A methionine sits on a surface helix of our target, a greasy side chain with acidic and polar residues for neighbours. The protein is an SGNH/GDSL hydrolase family member from Cyclobacteriaceae, and facing it is a helical minibinder of 93 residues. The structures you will hear about are computed, and so is every verdict on whether binding goes up, goes down or stays put.

Here is the target: MKSIYLVIFTLFAMSINTKAQDLKFLALGDSYTIGELVEAQDRFPVQLQQMLVKKNIAISAPVIVARTGWTTDELMEGISIRKPEGTYDLVTLLIGVNNQYRGRSLENYAEEFEQLLQTAIKFAAGDASRVFVVSIPDWGITPFAEKKGVNSTDVGMAIDSFNQIKMEICAKYDVSYTDITEHYRLEGDKKNALASDGLHPSGKIYKHWAKSLLPLVEARLK

And here is the starting binder: MEELFRSFDRYFRALVREIARRRGGVSRRSWRRLRNFLYASYARLYRYFKKKVKKGMSPEEARREFLRLLEMLREAALLRAKRARRDARRRRR

Folding the sequences together gives this model.
């Protein structure tokens, strides 16, 4: 009788600990992740977390390691400085627009993105199925790009080349790849699609990115 | 107009042949993905220039711009072929 109570108490204590912990979410990126010129609730990782909670998935607010303007190497440095603790049940990664914007080579991007993907998998406790990569939006279609006088076809071709390398690297590691680029090309120059700089997404576009991720993430987490 | 787009087909097919000469050591799956990338990219360029020429872009300007964009595609495809060959070697050893 006493040994039965000890076993029951131990199992109850272990059960309480597991039920008390929400799933952990890490979001890695740049301005498209930190949400340049939008409120925190409009960031796509925050919107995704809110949608998951509405689906009865107990997941904490994302830990965000992202800064406007970051290239792949700057994100790597940012991670090494911030040193997000532990491992995560969900990791998102969206990076590369600033590599293209600043004229970094496609080969440099390929090498550094692969390193970042391996780092994201480590934060996912080595489980690649917890990592969700998002394609780079085509900023060449924006009013900002028009005002800069850039050739939108040049930007679009470069973004496609970056995204193809990104997708191939994701396939190599069996990591989910979500394409938001074509929707952005169709919707990103419409009324209220962009923030006040005519470049960065509004919360409306970020909602679409979160909705695109939601069924894939929900399927993995349930 | 048909002569212009026939020339685009010739330039693109020459690119595909060039990349195909680097096929050795690339897995069947990696090669298929690279070929699909090339054809999808060309389909996008073809639609773009069809629209631009219809709206008044000269055949001379269209040819010049097509060749410039085709060079961007070539550089991306050569990098992809190089990486695919490297990755195949690493899996065997």
């Amino acid at each position: 009788m006493k040994s039965i109570y000890l076993v029951i108490f131990t199992l109850f204590a272990m059960s309480i600990n597991t039920k008390a912990q929400d799933l952990k979410f890490l979001a890695l990126g740049d301005s498209y992740t930190i949400g340049e010129l939008v409120e925190a609730q409009d960031r796509f990782p925050v919107q995704l977390q809110q949608m998951l909670v509405k689906k009865n998935i107990a997941i904490s607010a994302p830990v965000i390691v992202a800064r406007t303007g970051w290239t792949t190497d700057e994100l790597m440095e940012g991670i090494s400085i911030r040193k997000p603790e532990g491992t995560y049940d969900l990791v998102t990664l969206l990076i590369g627009v600033n590599n293209q914007y600043r004229g970094r080579s496609l080969e440099n991007y390929a090498e550094e993105f692969e390193q970042l993907l391996q780092t994201a998998i480590k934060f996912a406790a080595g489980d690649a199925s917890r990592v969700f990569v998002v394609s780079i939006p085509d900023w060449g279609i924006t009013p900002f790009a028009e005002k800069k006088g850039v050739n939108s076809t040049d930007v679009g071709m470069a973004i496609d080349s970056f995204n193809q390398i990104k997708m191939e690297i994701c396939a190599k590691y069996d990591v989910s790849y979500t394409d938001i680029t074509e929707h952005y090309r169709l919707e990103g120059d419409k009324k209220n699609a962009l923030a006040s700089d005519g470049l960065h997404p509004s919360g409306k576009i970020y909602k679409h990115w979160a909705k695109s991720l939601l069924p894939l993430v929900e399927a993995r987490l349930k | 107009m048909e002569e212009l787009f026939r020339s685009f087909d010739r330039y693109f097919r020459a690119l595909v042949r060039e990349i195909a000469r680097r096929r050795g050591g690339v897995s069947r799956r990696s090669w298929r993905r690279l070929r699909n990338f090339l054809y999808a990219s060309y389909a996008r360029l073809y639609r773009y220039f069809k629209k631009k020429v219809k709206k008044g872009m000269s055949p001379e300007e269209a040819r010049r711009e097509f060749l410039r964009l085709l060079e961007m595609l070539r550089e991306a495809a050569l990098l992809r072929a190089k990486r695919a060959r490297r990755d195949a070697r690493r899996r065997r050893r």

Every residue I name above 100 is the target's, and all lower numbers are the binder's. The binder's second and third helices lie across the site, from that methionine, Met157, along to Glu168 and Lys172. Each variant is made from the running best and compared with it.

We try p.Leu45Phe/p.Arg90Ala, and predicted binding rises sharply. Phenylalanine rests on Met157 as leucine did, and Phe37 now reaches the methionine too. Alanine removes a positive charge that sat near Lys172. Better packing or less repulsion could explain the gain, and we carry both mutations forward.

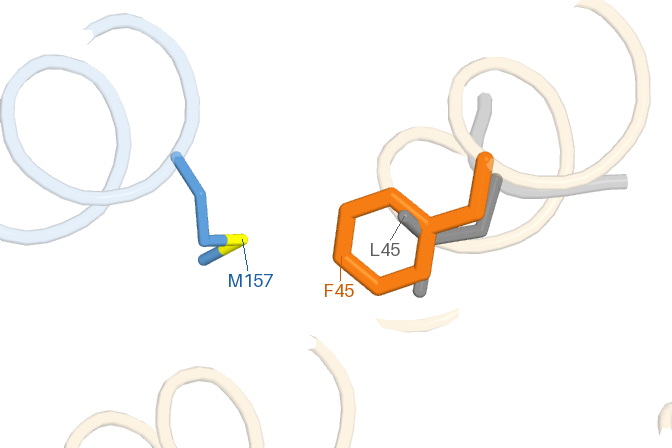
Here is p.Leu45Phe beside Met157, with the old side chain gray, the new one orange and the target's residues blue. Throughout, dashed lines are the polar contacts of just the one model drawn; only those that persist from model to model count as bonds in the text.

For p.Arg44Lys/p.Phe45Val/p.Leu69Ile/p.Leu73Tyr, the computed effect is strongly unfavorable. Lys44 keeps the salt bridge to Asp160, and the other three still touch Met157. But Ile69 gives up Thr153 and Asp154, Phe37 leaves Met157, and Ser30 and Arg33 lose Glu168. Reshaping so much around the methionine may disturb the wider fit.

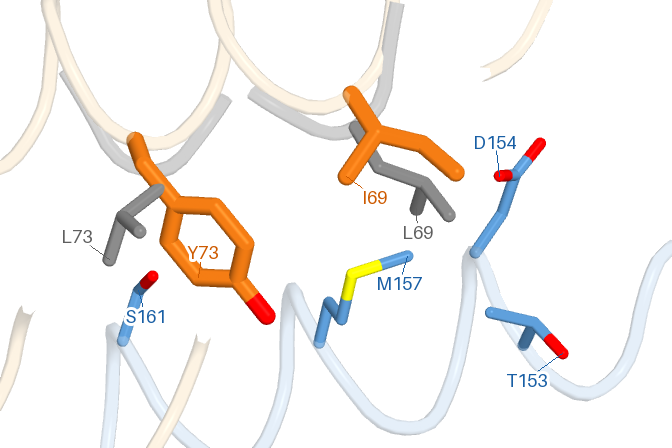
Here are p.Leu69Ile and p.Leu73Tyr with Thr153, Asp154, Met157 and Ser161.

With p.Glu71Ala, expected binding heads steeply downward. Neither side chain makes a lasting contact with the target, and Arg44 even gains a salt bridge to Glu182. The contacts do not explain this result.

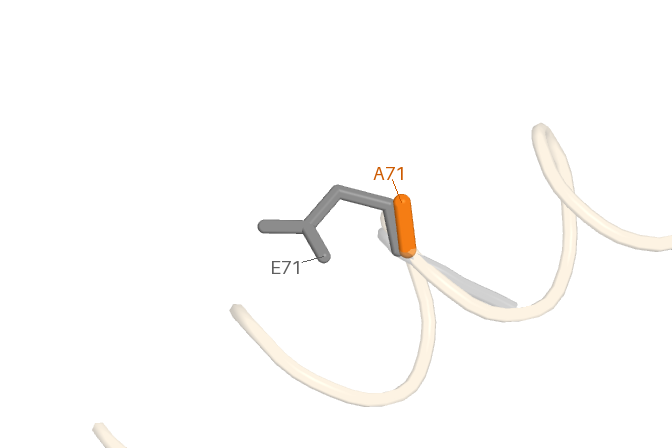
This is p.Glu71Ala, with no target residue near enough to draw.

Against the running best, the binder carrying p.Leu69Asn/p.Leu79Val shows a large loss of predicted affinity. Asn69 trades packing on Thr153, Asp154 and Met157 for a hydrogen bond to Asp154. The shorter Val79 keeps Leu106 and Glu107 but misses Ile165, and Ser30 loses its bond to Glu168. We cannot apportion the cost between the mutations.

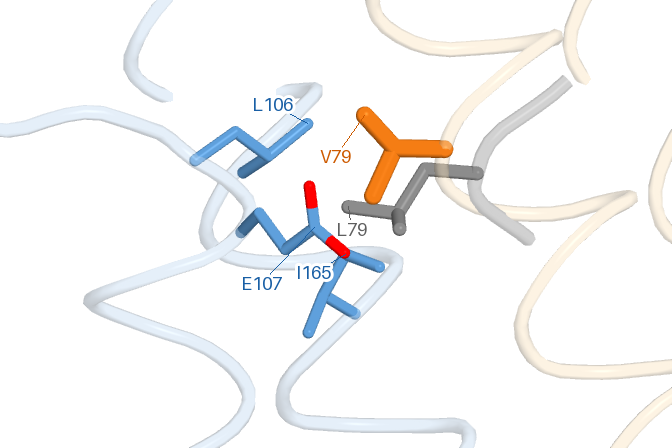
This is p.Leu79Val with Leu106, Glu107 and Ile165.

We try p.Phe45His/p.Leu69Phe/p.Leu73Val/p.Asp87Ser, and modelled binding drops a long way. The first three positions all touched Met157, while Asp87 formed a salt bridge with Lys172. The variant has no reliable placement on the target, so its new contacts are unknown.

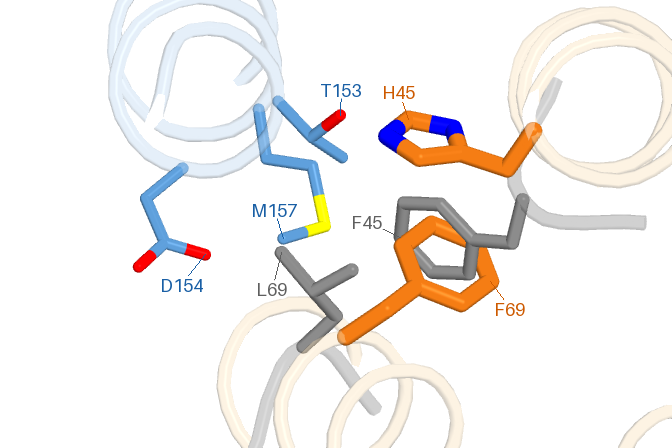
Here are p.Leu69Phe and p.Phe45His with Thr153, Asp154 and Met157.

The predicted effect of p.Leu69Phe/p.Arg86Lys is strongly unfavorable, and again the pose is uncertain. Leu69 fitted against Thr153, Asp154 and Met157, and Arg86 paired with Glu114. Both variants with Phe69 fare badly, so a ring may be too bulky here, though it never appears alone.

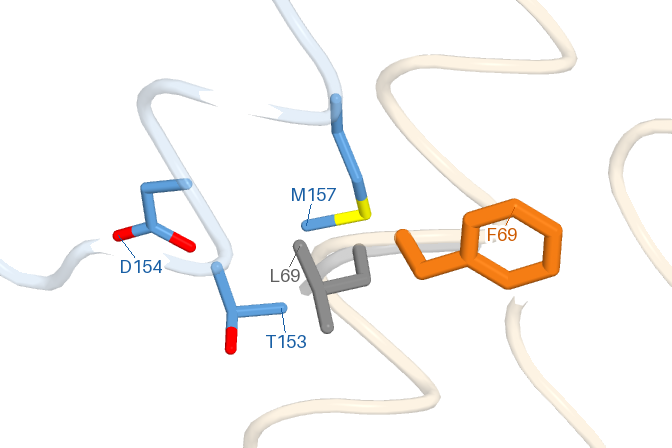
This is p.Leu69Phe near Thr153, Asp154 and Met157.

With p.Arg13Glu/p.Phe45Leu/p.Tyr48Glu/p.Leu69Asn, the computed direction is upward. Position 13 stays off the interface, the restored Leu45 only grazes Thr153 and Met157, and Glu48 lies against Thr153 as tyrosine did. Asn69 bonds to Asp154 and this time keeps touching Met157. Ser41 also reaches Met157, and Lys52 gains hydrogen bonds to Asn151 and Thr153. Polar side chains seem to suit this polar edge, although Asn69's earlier showing suggests that context matters. All four mutations enter the running best.

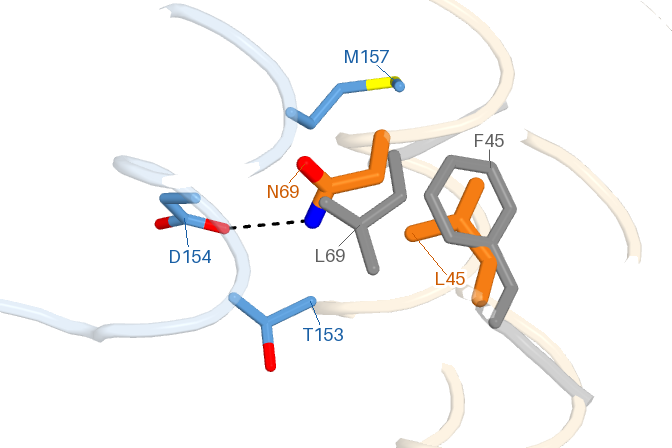
Here are p.Leu69Asn and p.Phe45Leu with Thr153, Asp154 and Met157.

Compared with that design, p.Arg33Tyr/p.Phe37Gln/p.Arg80Tyr/p.Arg83Lys brings a large loss of expected affinity and no trustworthy pose. Arg33 and Arg80 paired with Glu168, Arg83 with Glu111 and Glu114, and Phe37 covered Asp160, Ser161 and Gln164. With so much altered, no single mutation can be blamed.

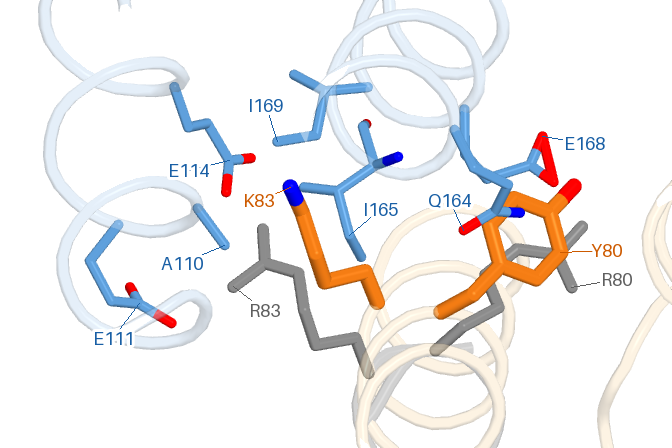
Here are p.Arg83Lys and p.Arg80Tyr, overlaid on the earlier pose, near Glu111, Glu114, Gln164 and Glu168.

We try p.Ser30Arg/p.Leu34Thr/p.Phe37Arg/p.Leu73Trp, and predicted binding falls steeply. Arg30 loses serine's hydrogen bond to Glu168, and Thr34 loses leucine's faint touch on Gln164. Trp73 stays on Met157, but Arg37 merely brushes Gln164, and Arg33's salt bridge goes too. A flexible, charged chain is probably a poor substitute for the ring at 37.

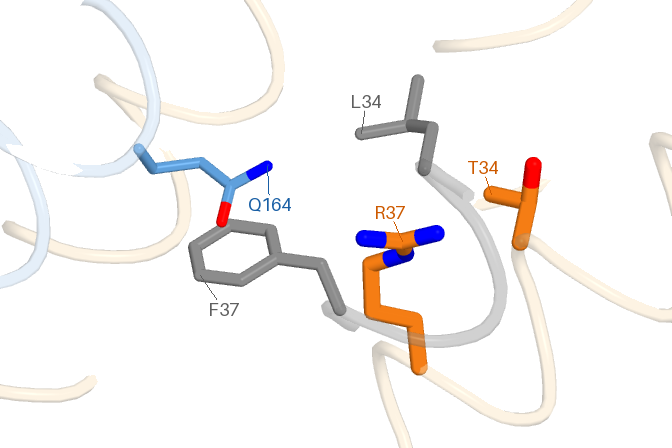
Here are p.Phe37Arg and p.Leu34Thr near Gln164, with the old binder overlaid on the new pose.

For p.Arg80Ser, the modelled effect is favorable. Arginine lay across Gln164, Ile165 and Glu168 and formed a salt bridge with that glutamate; serine simply hydrogen-bonds to it. Ser30 and Arg33 let go of Glu168, yet Arg33 gains a backbone hydrogen bond with Gln164, Ala76 meets Ser161, and Asn69 reaches Thr153. My inference is that the smaller side chain lets the helices settle more snugly. We keep Ser80.

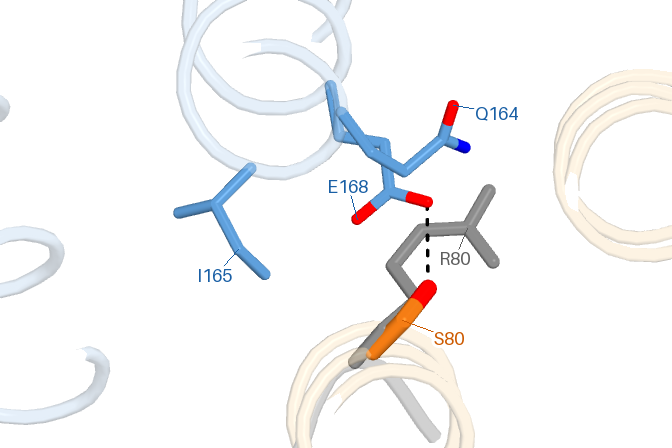
This is p.Arg80Ser with Gln164, Ile165 and Glu168.

With p.Phe37Tyr/p.Lys52Tyr/p.Leu79Asn/p.Arg86Ile, computed binding turns sharply downward, and the pose is unresolved. Phe37 and Leu79 supplied hydrophobic packing, Lys52 bonded to Asn151 and Thr153, and Arg86 sat near the like-charged Lys172. Any relief of that repulsion is apparently outweighed, perhaps by putting polar groups into packed positions.

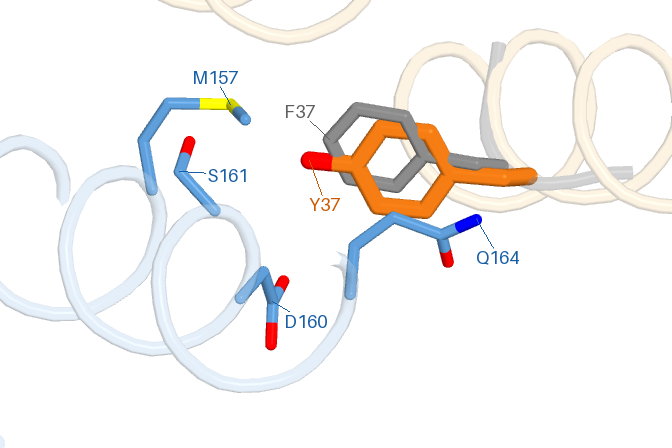
This is p.Phe37Tyr, overlaid on the earlier pose, with Met157, Asp160, Ser161 and Gln164.

Relative to the running best, p.Phe37Ala shows a loss of predicted affinity. The ring spanned Met157, Asp160, Ser161 and Gln164, whereas alanine only skims Gln164 and Met167. Ser41 gains a bond to Asp160, but Arg33 and Lys52 each lose one. This single mutation isolates the phenylalanine's value, which probably lies in its broad, flat surface.

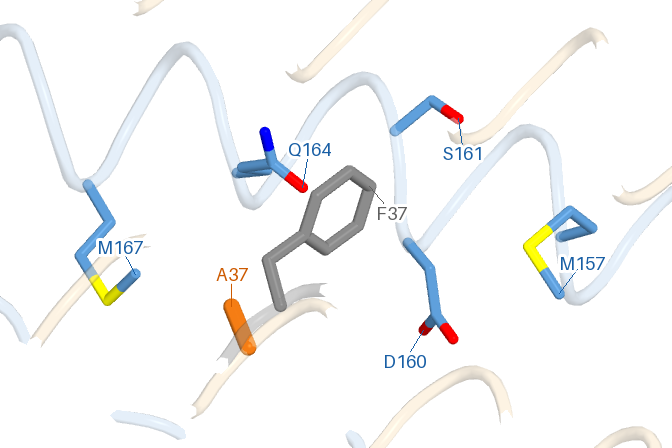
This is p.Phe37Ala with Met157, Asp160, Ser161, Gln164 and Met167.

We try p.Arg68Gln, and modelled binding holds about steady. The salt bridge to Asp154 disappears, as do Glu65's contacts with Asn151 and Thr153, while Phe49 picks up Thr153 and Met72 picks up Asp154. The bridge seems dispensable, perhaps because neighbours compensate. Without a gain, we keep Arg68.

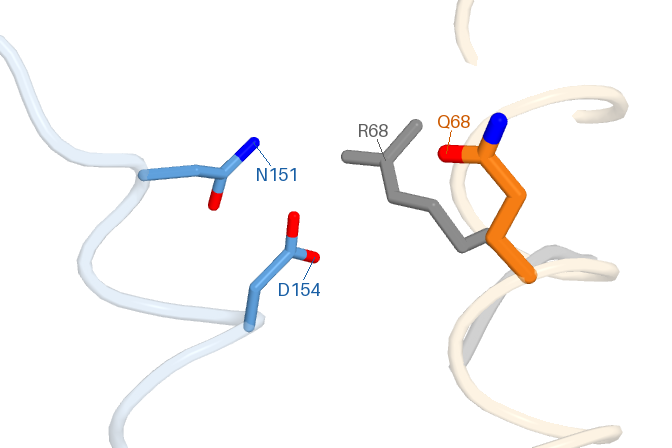
This is p.Arg68Gln with Asn151 and Asp154.

The expected effect of p.Tyr39Phe/p.Ala77Gly/p.Leu79Val/p.Ala81Leu is essentially nil. Positions 39, 77 and 81 stay clear of the target. Val79 again holds Leu106 and Glu107 without Ile165, and Lys82 loses its salt bridge to Glu107. So valine is tolerable in this setting, but the running best stands.

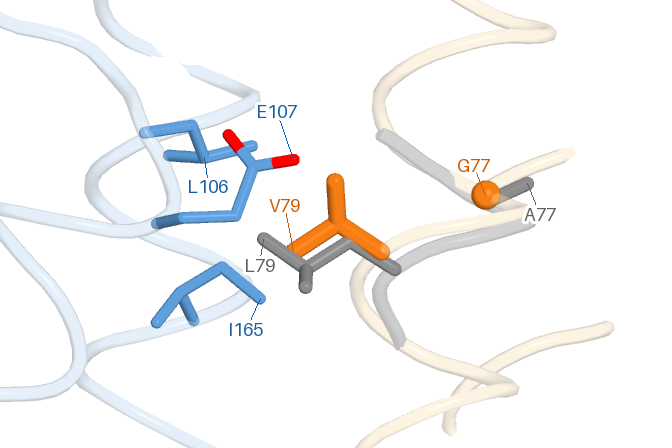
Here are p.Leu79Val and p.Ala77Gly with Leu106, Glu107 and Ile165.

With p.Leu34Asn/p.Arg44Pro/p.Asn69Lys/p.Arg86Met, predicted binding goes far down, leaving no dependable pose. Leu34 hardly touched Gln164 and Arg86 sat near Lys172, but Arg44 paired with Asp138 and Asn69 bonded to Asp154. Proline inside a helix is a natural suspect, since it breaks the backbone's hydrogen bonding, though this variant cannot prove it.

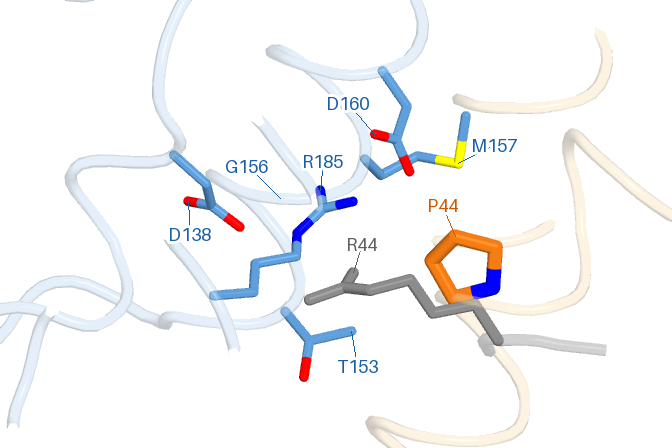
This is p.Arg44Pro, overlaid on the earlier pose, near Asp138, Gly156, Asp160 and Arg185.

Beside the running best, p.Glu48Asp/p.Asp87Leu shows little change in computed affinity. Asp48 stays on Thr153 and adds a hydrogen bond, while Leu87 still touches Lys172 but cannot form the salt bridge. Leu45 also slips off Met157. Gains and losses may cancel, and neither mutation is kept.

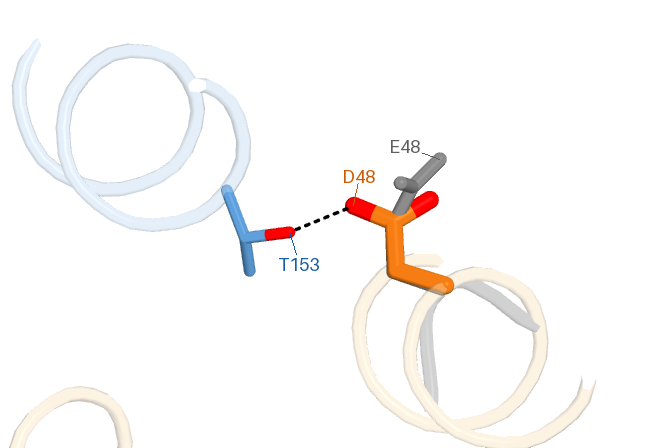
This is p.Glu48Asp beside Thr153.

We try p.Ala76Leu/p.Leu79His, and expected binding drops. Leu76 extends beyond alanine's Ser161 to Leu106, Gln164 and Ile165, but His79 retains only Glu107, abandoning the hydrophobic Leu106 and Ile165. Arg33 loses its backbone bond as well. Crowding at 76 or polarity at 79 could be responsible.

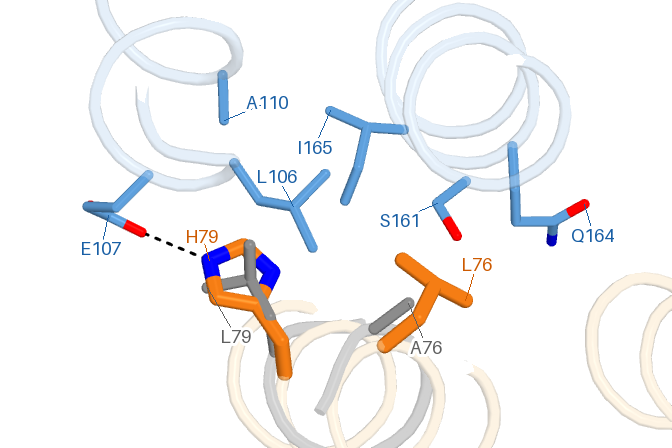
Here are p.Leu79His and p.Ala76Leu with Leu106, Glu107, Ser161, Gln164 and Ile165.

For p.Arg33Phe/p.Leu79Ser, the predicted effect is strongly unfavorable, with no convincing pose. Arg33 lay on Met167 and made the backbone bond with Gln164, while Leu79 covered Leu106, Glu107 and Ile165. A small polar serine probably leaves that patch bare, though the change at 33 may also contribute.

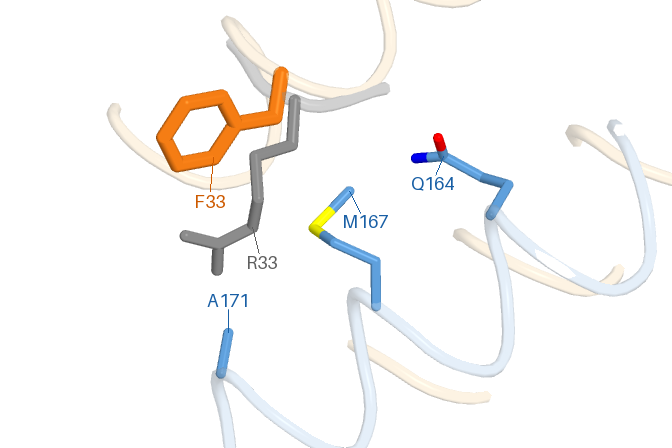
This is p.Arg33Phe, overlaid on the earlier pose, with Gln164, Met167 and Ala171.

The overall best, then, is the design that emerges from p.Arg80Ser. It differs from the start by p.Arg13Glu/p.Tyr48Glu/p.Leu69Asn/p.Arg80Ser/p.Arg90Ala, has a confidently modelled interface, and is predicted to bind far better.

Its sequence is: MEELFRSFDRYFEALVREIARRRGGVSRRSWRRLRNFLYASYARLYREFKKKVKKGMSPEEARREFLRNLEMLREAALLSAKRARRDARARRR

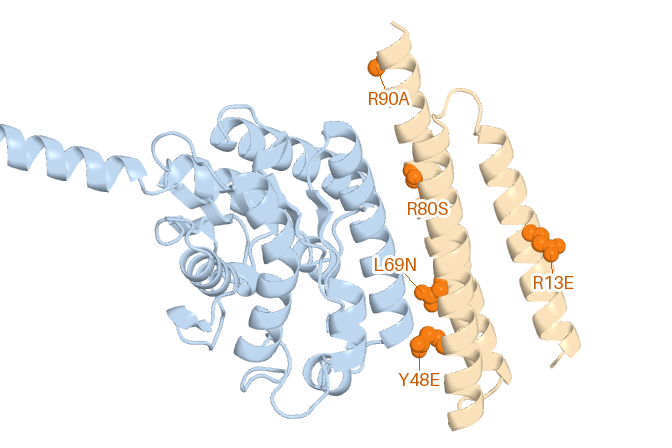
The whole final complex has the target in pale blue, the binder in pale orange and the side chains that differ from the start as orange spheres.

So what does this target want? The predictions favor a largely hydrophobic cover for Met157, from Phe37, Leu45, Met72 and Leu73, with the clearest evidence for the ring at 37. They favor an aliphatic side chain at 79, over Leu106 and Ile165, and a small hydrogen-bonding serine at 80, facing Glu168. Along the edge formed by Asn151, Thr153 and Asp154, they favor the polar combination of Glu48, Lys52 and Asn69. Arginines at 33, 44 and 83 remain in every improved design, though none is tested alone, while the salt bridges from 68 and 87 look negotiable.

The predictions argue against shrinking Phe37, and against alanine in place of Glu71, for reasons we cannot see. More tentatively, because these changes come in groups, they argue against polar residues at 79, bulky ones at 69, and proline in the second helix.